Student: A phenylalanine sits on a helix of the target, among leucines and valines. The protein is a transglycosylase SLT domain-containing protein from a Campylobacterales bacterium.

Its sequence: MNLIFFRTFLLYFLLTQITFASDHAKGFKPPKVQQQLYHLAKLYHFVATKEFKGILETQLENYRPIFEKIGHKYNVPWTLLATQAYQESRWQSLIEEELEKRAKFLSEVQKSLPKNLEGKNIWALGLVAYKLGKEHFYDAQSLTALHGKNPYLWKDLKEIVPLLHYKYYYKNLRYGYANGFDAIAYVDAIQHYYNLLIEYELAMLTKESSNGAKK

The starting 94-residue minibinder: GKKKKKKEKQEKEDKKFDKEFDERMKGAEKAYRELEKQLKEVEDDDDDDEDDDDKEDEKNLLKQLLKIAKATFQDMQEFRKWVKKQRKKRKKAQ

Here is the predicted structure of the unmutated complex.
Amino acid sequence: MNLIFFRTFLLYFLLTQITFASDHAKGFKPPKVQQQLYHLAKLYHFVATKEFKGILETQLENYRPIFEKIGHKYNVPWTLLATQAYQESRWQSLIEEELEKRAKFLSEVQKSLPKNLEGKNIWALGLVAYKLGKEHFYDAQSLTALHGKNPYLWKDLKEIVPLLHYKYYYKNLRYGYANGFDAIAYVDAIQHYYNLLIEYELAMLTKESSNGAKK
Amino acid sequence: GKKKKKKEKQEKEDKKFDKEFDERMKGAEKAYRELEKQLKEVEDDDDDDEDDDDKEDEKNLLKQLLKIAKATFQDMQEFRKWVKKQRKKRKKAQ
């Protein structure tokens, strides 16, 4: 069994359950199921973090050129493409055509959004749109607005996306059922890997500055 | 000198990893057993209630969570065995 693949499914499932319960009611005490999922998520996060840090040290430089090439071509951060690709295939079957399709999609979503949004917010919206598909993404935005929240803020949309799983909500949506928990887990996992990659890159820059010594 | 300190640092890191992993494994095992209990309670409380769309969704979700939790626990036991093998290989190379 591929531990990386399985841990990805567990991560997104556990995190979306915790996020849904916590975000749905202010001051809400987590249900007993949520606390149990938290313990499982802690194990996954601990192991996944160790694995990705090792991958960065041993494999990133083999793939950096293609991530940078495609990121530059579509004006999408190469670090975002790298971590999305890691979530998709653990870089085990990295195909340039697939990277271009994802970068093009993310670029198109960016261009469709208001221009004054923060970068991390734009890319979270792009990632959830990629995972849900544009039609279900529009349903989620509509539902977010109906709940009096901002459909262009990831913080707000993230609270609503899990509702697409429940029949009470999706029976009245234009495009029906979507696995909103899967979509939240996808974005959360990529954000986690992205933060680790940025920390790794900053550490490398600091190490290079120290070796160069002030002159 | 430096080789002794590097070896001691590696052993300290290994012990820290094992402690944190074992703590999380204990929590994961408790979580798995609580999910089993909760699913059984939902299945045993199976009334012919007419408004059970939400209850059926909850039951299906609990079944999926339990399947994933069981598989996770088994995979993490295999992961720990793999870590021990890698440490034996590292010690032989030293």

How do they meet?

Tutor: Every structure and binding outcome here comes from prediction, with nothing measured. That phenylalanine is the target's F46, and the binder's first helix surrounds it with F17, E20, F21 and R24. The second helix brings L65, A69, M76 and F79 against the target's L37, L40, L43 and V47.

Student: What does F21->I do to the starting template?

Tutor: This mutant is expected to be a far weaker binder. F21 lies against the target's L43, F46 and V47, whereas with isoleucine the binder cannot be placed reliably. The branched side chain may fit poorly in this template, but there are no new contacts to check that against.

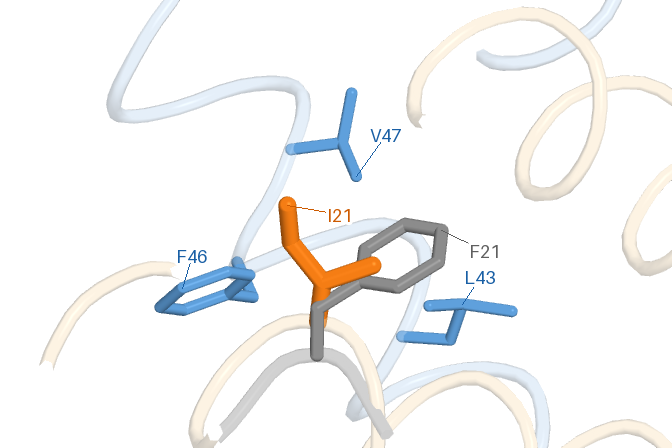
F21->I is overlaid on the earlier pose, with the old side chain gray, the new one orange and target residues L43, F46 and V47 blue. Here and below, any dashes link polar atoms that lie close in one sampled model; the description keeps to bonds found in a majority of the models.

Student: And A31->V + F79->N?

Tutor: Much weaker binding is predicted. A31 in the first helix meets the target's Q36 and L40, and F79 in the second meets its L3 and V47. The mutant has no dependable placement. Valine could crowd its neighbors, or polar asparagine could forfeit a hydrophobic contact, and the two effects cannot be separated.

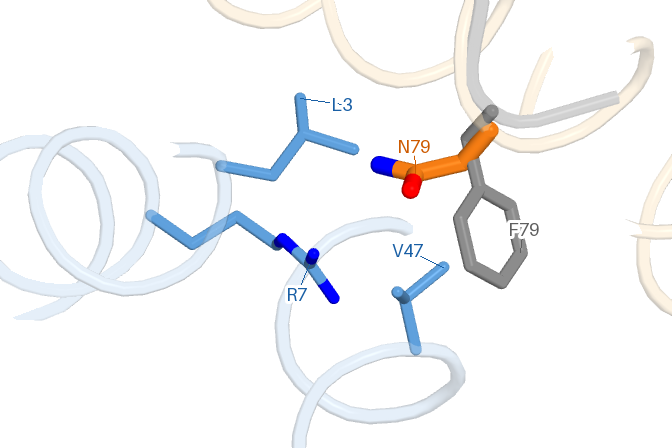
F79->N is overlaid on the earlier pose beside target residues L3, R7 and V47.

Student: What about E58->N, in the second helix?

Tutor: It is expected to be a far stronger binder, and it becomes the template. E58 has no consistent partner, but N58 hydrogen-bonds to the target's K29 backbone and Y166 and rests against its P30 and P31. Unlike glutamate, an amide can both donate and accept hydrogen bonds, which may suit this loop. The binder's D57 also gains contacts with the target's Y166 and K167.

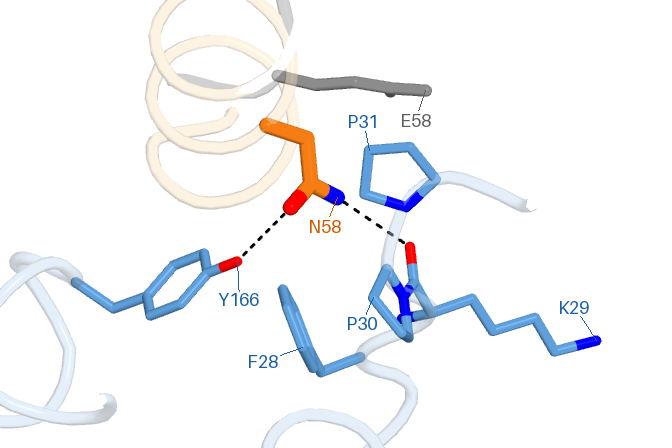
E58->N is shown with target residues F28, K29, P30, P31 and Y166.

Student: How does F17->Y + D75->R compare?

Tutor: Predicted binding is about the same, so the template stays. Y17 keeps phenylalanine's contacts with the target's F46 and K50. In the second helix, position 75 trades a contact with the target's I4 for a salt bridge to its E51, without a net benefit for the pair.

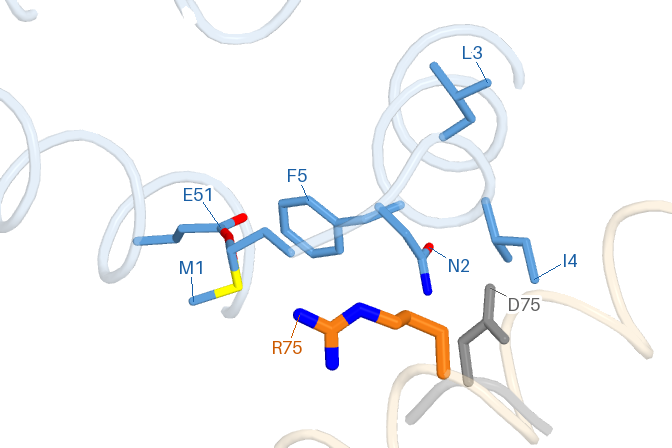
D75->R is shown with target residues M1 through F5 and E51.

Student: What happens with R24->D + Q64->K?

Tutor: The prediction is a far weaker binder. R24 lies along the target's K42, L43 and F46, while Q64 in the second helix only grazes its N179. No trustworthy arrangement emerges for the mutant. Aspartate may be too short to replace arginine's long hydrocarbon stretch, though K64 could share the blame.

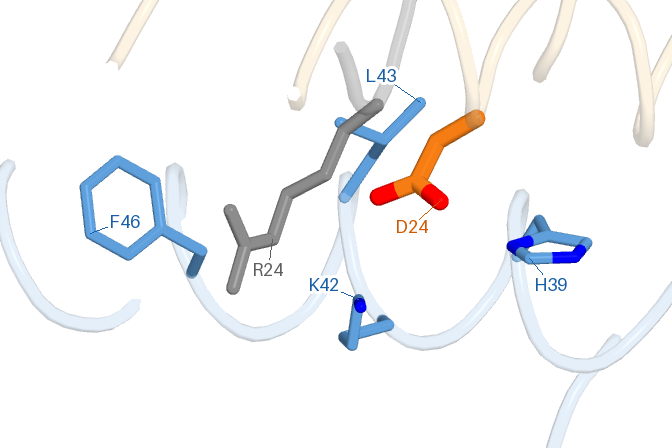
R24->D is overlaid on the earlier pose beside target residues H39, K42, L43 and F46.

Student: And L62->Y, in the second helix?

Tutor: Binding is expected to weaken greatly. L62 touches the target's P31, and tyrosine reaches its F28 as well. However, the binder shifts, and N58 loses its hold on the target's K29 backbone and P31. The larger ring seems to gain its contact at a neighbor's expense.

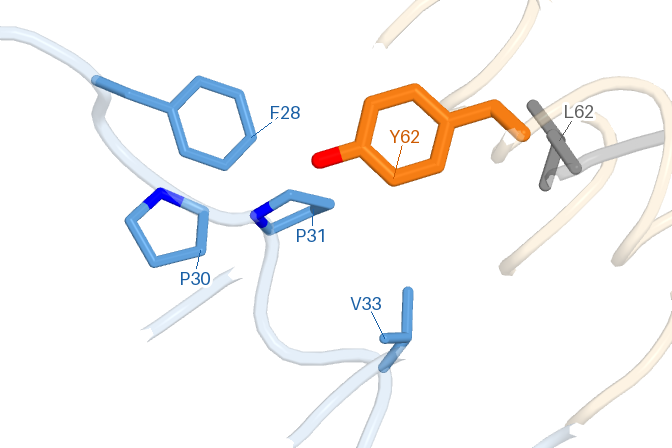
L62->Y is shown with target residues F28, P30, P31 and V33.

Student: What comes of E20->Y + A69->Y?

Tutor: This is expected to be a much weaker binder. Position 20 moves from the target's F46 to L43, and position 69 adds the target's L11 and L37 to L40. The binder repositions, gaining some contacts, but F17, F21 and R24 lose the target's K50, V47 and K42, respectively. Added bulk plausibly displaces the first helix, though neither edit is isolated.

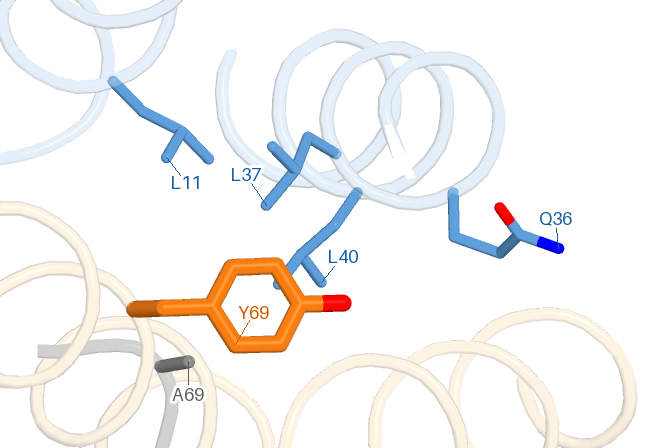
A69->Y is shown with target residues L11, Q36, L37 and L40.

Student: How about N58->Q?

Tutor: A weaker binder is expected. Glutamine still touches the target's P31 but loses the hydrogen bonds to its K29 and Y166. It carries the same amide one carbon farther out, so reach appears to matter along with chemistry.

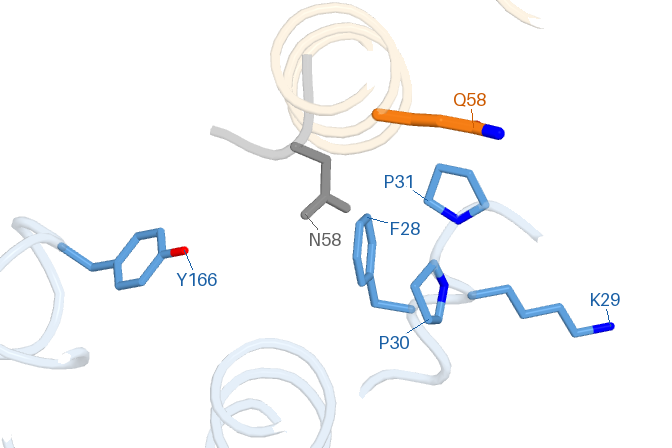
N58->Q is shown with target residues F28, K29, P30, P31 and Y166.

Student: What does F79->L do?

Tutor: Predicted binding falls sharply. In the template F79 leans on the target's V47, and with leucine the binder's position becomes uncertain. Since leucine is also hydrophobic, the ring's size or shape probably matters, which fits the earlier mutant containing N79.

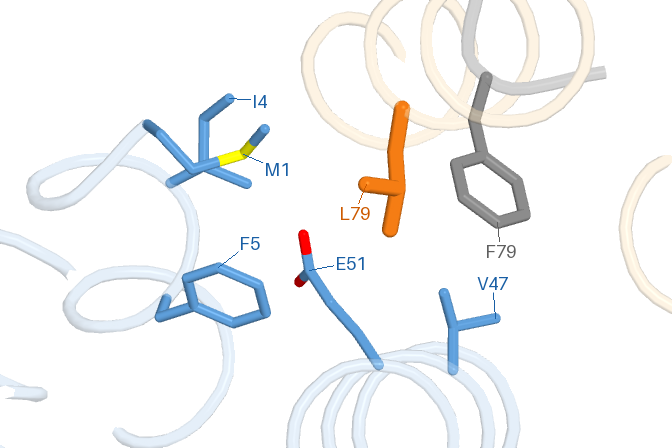
F79->L is overlaid on the earlier pose beside target residues M1, I4, F5, V47 and E51.

Student: And D57->N, in the second helix?

Tutor: It is expected to be a far weaker binder. D57 hydrogen-bonds through its backbone to the target's H165, lies against Y166 and bonds to the K167 backbone. N57 engages only H165, and the binder's N58 loses its bond to the target's K29. The carboxylate may be the better acceptor for holding this stretch in place.

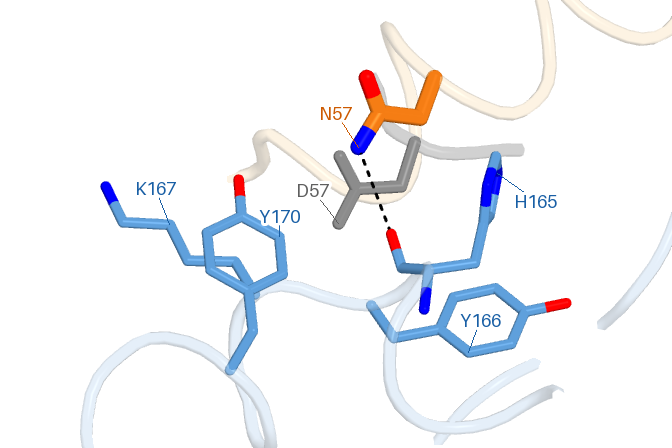
D57->N is shown with target residues H165, Y166, K167 and Y170.

Student: What about I68->K + F73->I, both in the second helix?

Tutor: This mutant is expected to be a stronger binder, and both edits enter the template. I68 touches the target's L10 and L11, whereas K68 forms a salt bridge with its D182. Position 73 has no consistent partner before or after, and the binder's E34 gains a hydrogen bond to the target's Q36. The charge pair is a plausible explanation, but neither edit appears alone.

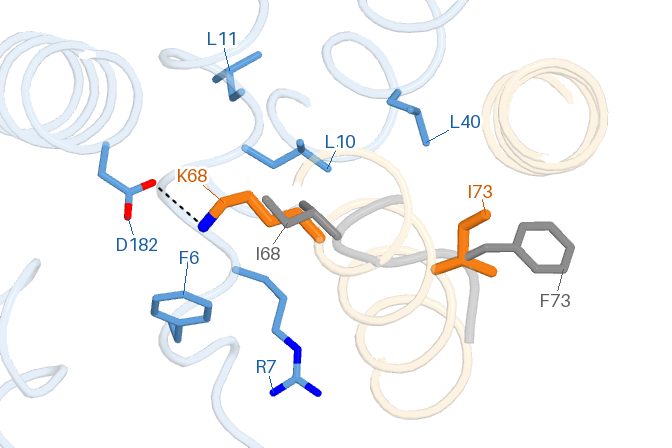
I68->K + F73->I is shown with target residues F6, R7, L10, L11, L40 and D182.

Student: How does L62->E + E78->Q fare?

Tutor: Weaker binding is predicted. E62 gives up leucine's contact with the target's P31, while Q78, farther along the second helix, only brushes its I4. The first helix also loses contacts with the target's F46 and K42. A charge may be a poor partner for proline's nonpolar ring, though Q78 could contribute.

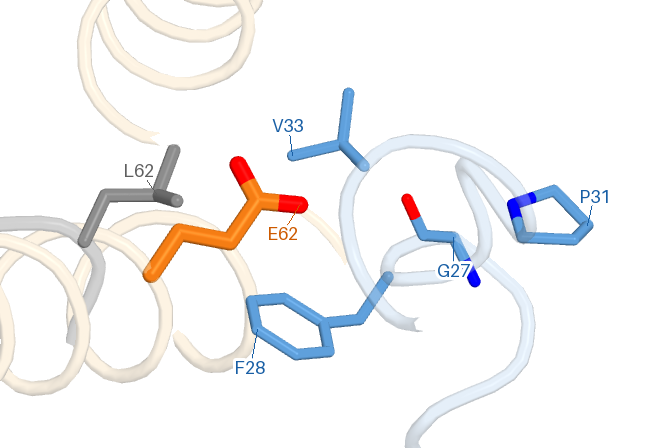
L62->E is shown with target residues G27, F28, P31 and V33.

Student: And L61->Y, in the second helix?

Tutor: A stronger binder is expected, and it takes over as the template. Leucine meets only the target's F181, while tyrosine spans its P31, V33, H165 and F181. The broad ring seems to fill a space between separate stretches of the target chain. Elsewhere, the binder's D47 gains a salt bridge to the target's K29, while D53 loses one to the target's K167.

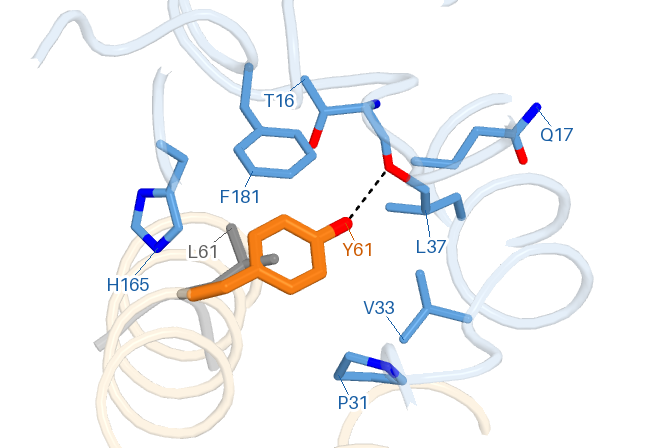
L61->Y is shown with target residues including P31, V33, H165 and F181.

Student: What does F21->Y change?

Tutor: Expected binding is essentially unchanged, and the template keeps F21. Either ring sits against the target's L43, F46 and V47, so the hydroxyl appears tolerated without adding anything.

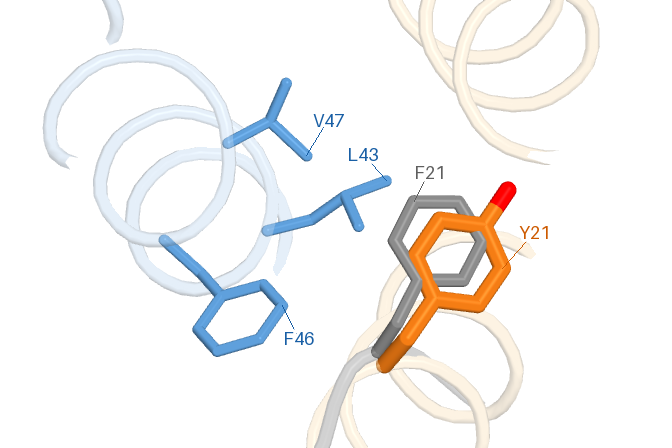
F21->Y is shown with target residues L43, F46 and V47.

Student: And F21->V?

Tutor: It is predicted to bind about as well as the template, which stays. Of the ring's partners, valine keeps only the target's L43. The binder shifts, F17 and E20 leave the target's F46, and R24 finds a hydrogen bond to the target's H39 backbone, perhaps compensating. A ring is therefore not essential here. The contacts don't explain why isoleucine fares so differently, although that edit is made on the starting template.

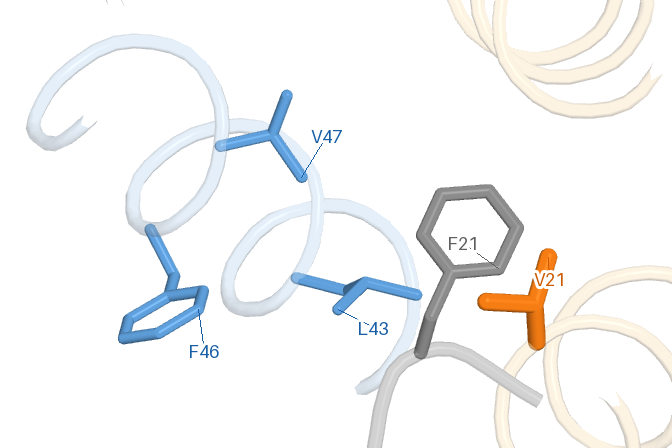
F21->V is shown with target residues L43, F46 and V47.

Student: What about I73->L?

Tutor: A comparable binder is expected, so the edit is not kept. Isoleucine skims the target's L40 and leucine skims its L43, suggesting a peripheral position that accepts either shape.

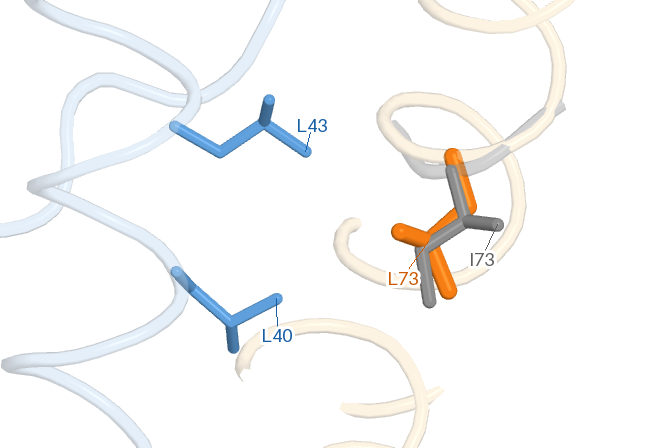
I73->L is shown with target residues L40 and L43.

Student: Which design is best overall?

Tutor: The template carrying E58->N + L61->Y + I68->K + F73->I, which is expected to be a far stronger binder than the start and has a confidently predicted interface.

Its sequence: GKKKKKKEKQEKEDKKFDKEFDERMKGAEKAYRELEKQLKEVEDDDDDDEDDDDKEDNKNYLKQLLKKAKATIQDMQEFRKWVKKQRKKRKKAQ

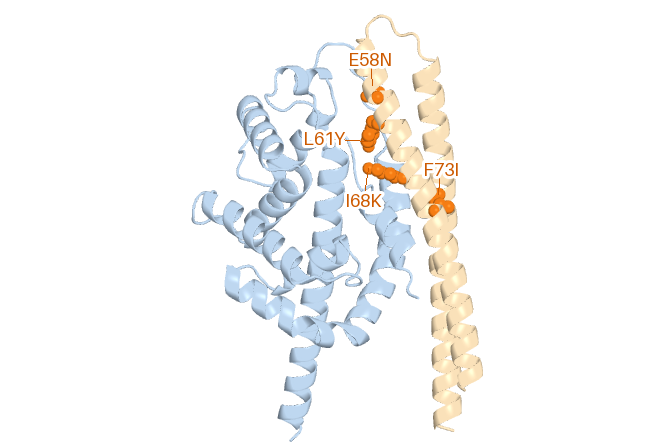
The final complex is shown with the target pale blue, the binder pale orange and the side chains that differ from the start as orange spheres.

Student: What does this target want from a binder?

Tutor: The predictions favor nonpolar cover over the target's L40, L43, F46 and V47, supplied by the binder's F17, F21, A69, M76, F79 and the long side chain of R24. Phenylalanine is preferred at 79, while 21 accepts tyrosine or valine in the final template.

Near the target's K29 to V33 and H165 to K167, they favor a precise set of binder residues: aspartate at 57, asparagine's short amide at 58, a broad tyrosine ring at 61 and leucine at 62. Lysine at 68, facing the target's D182, is favored in combination with isoleucine at 73.

They argue against neutralizing 57, lengthening 58 or putting tyrosine at 62. Less certainly, because the edits come in pairs, they disfavor acids at 24 and 62 and tyrosines at 20 and 69. Extra bulk appears useful where it adds contact while leaving the binder in place and the neighboring hydrogen bonds intact.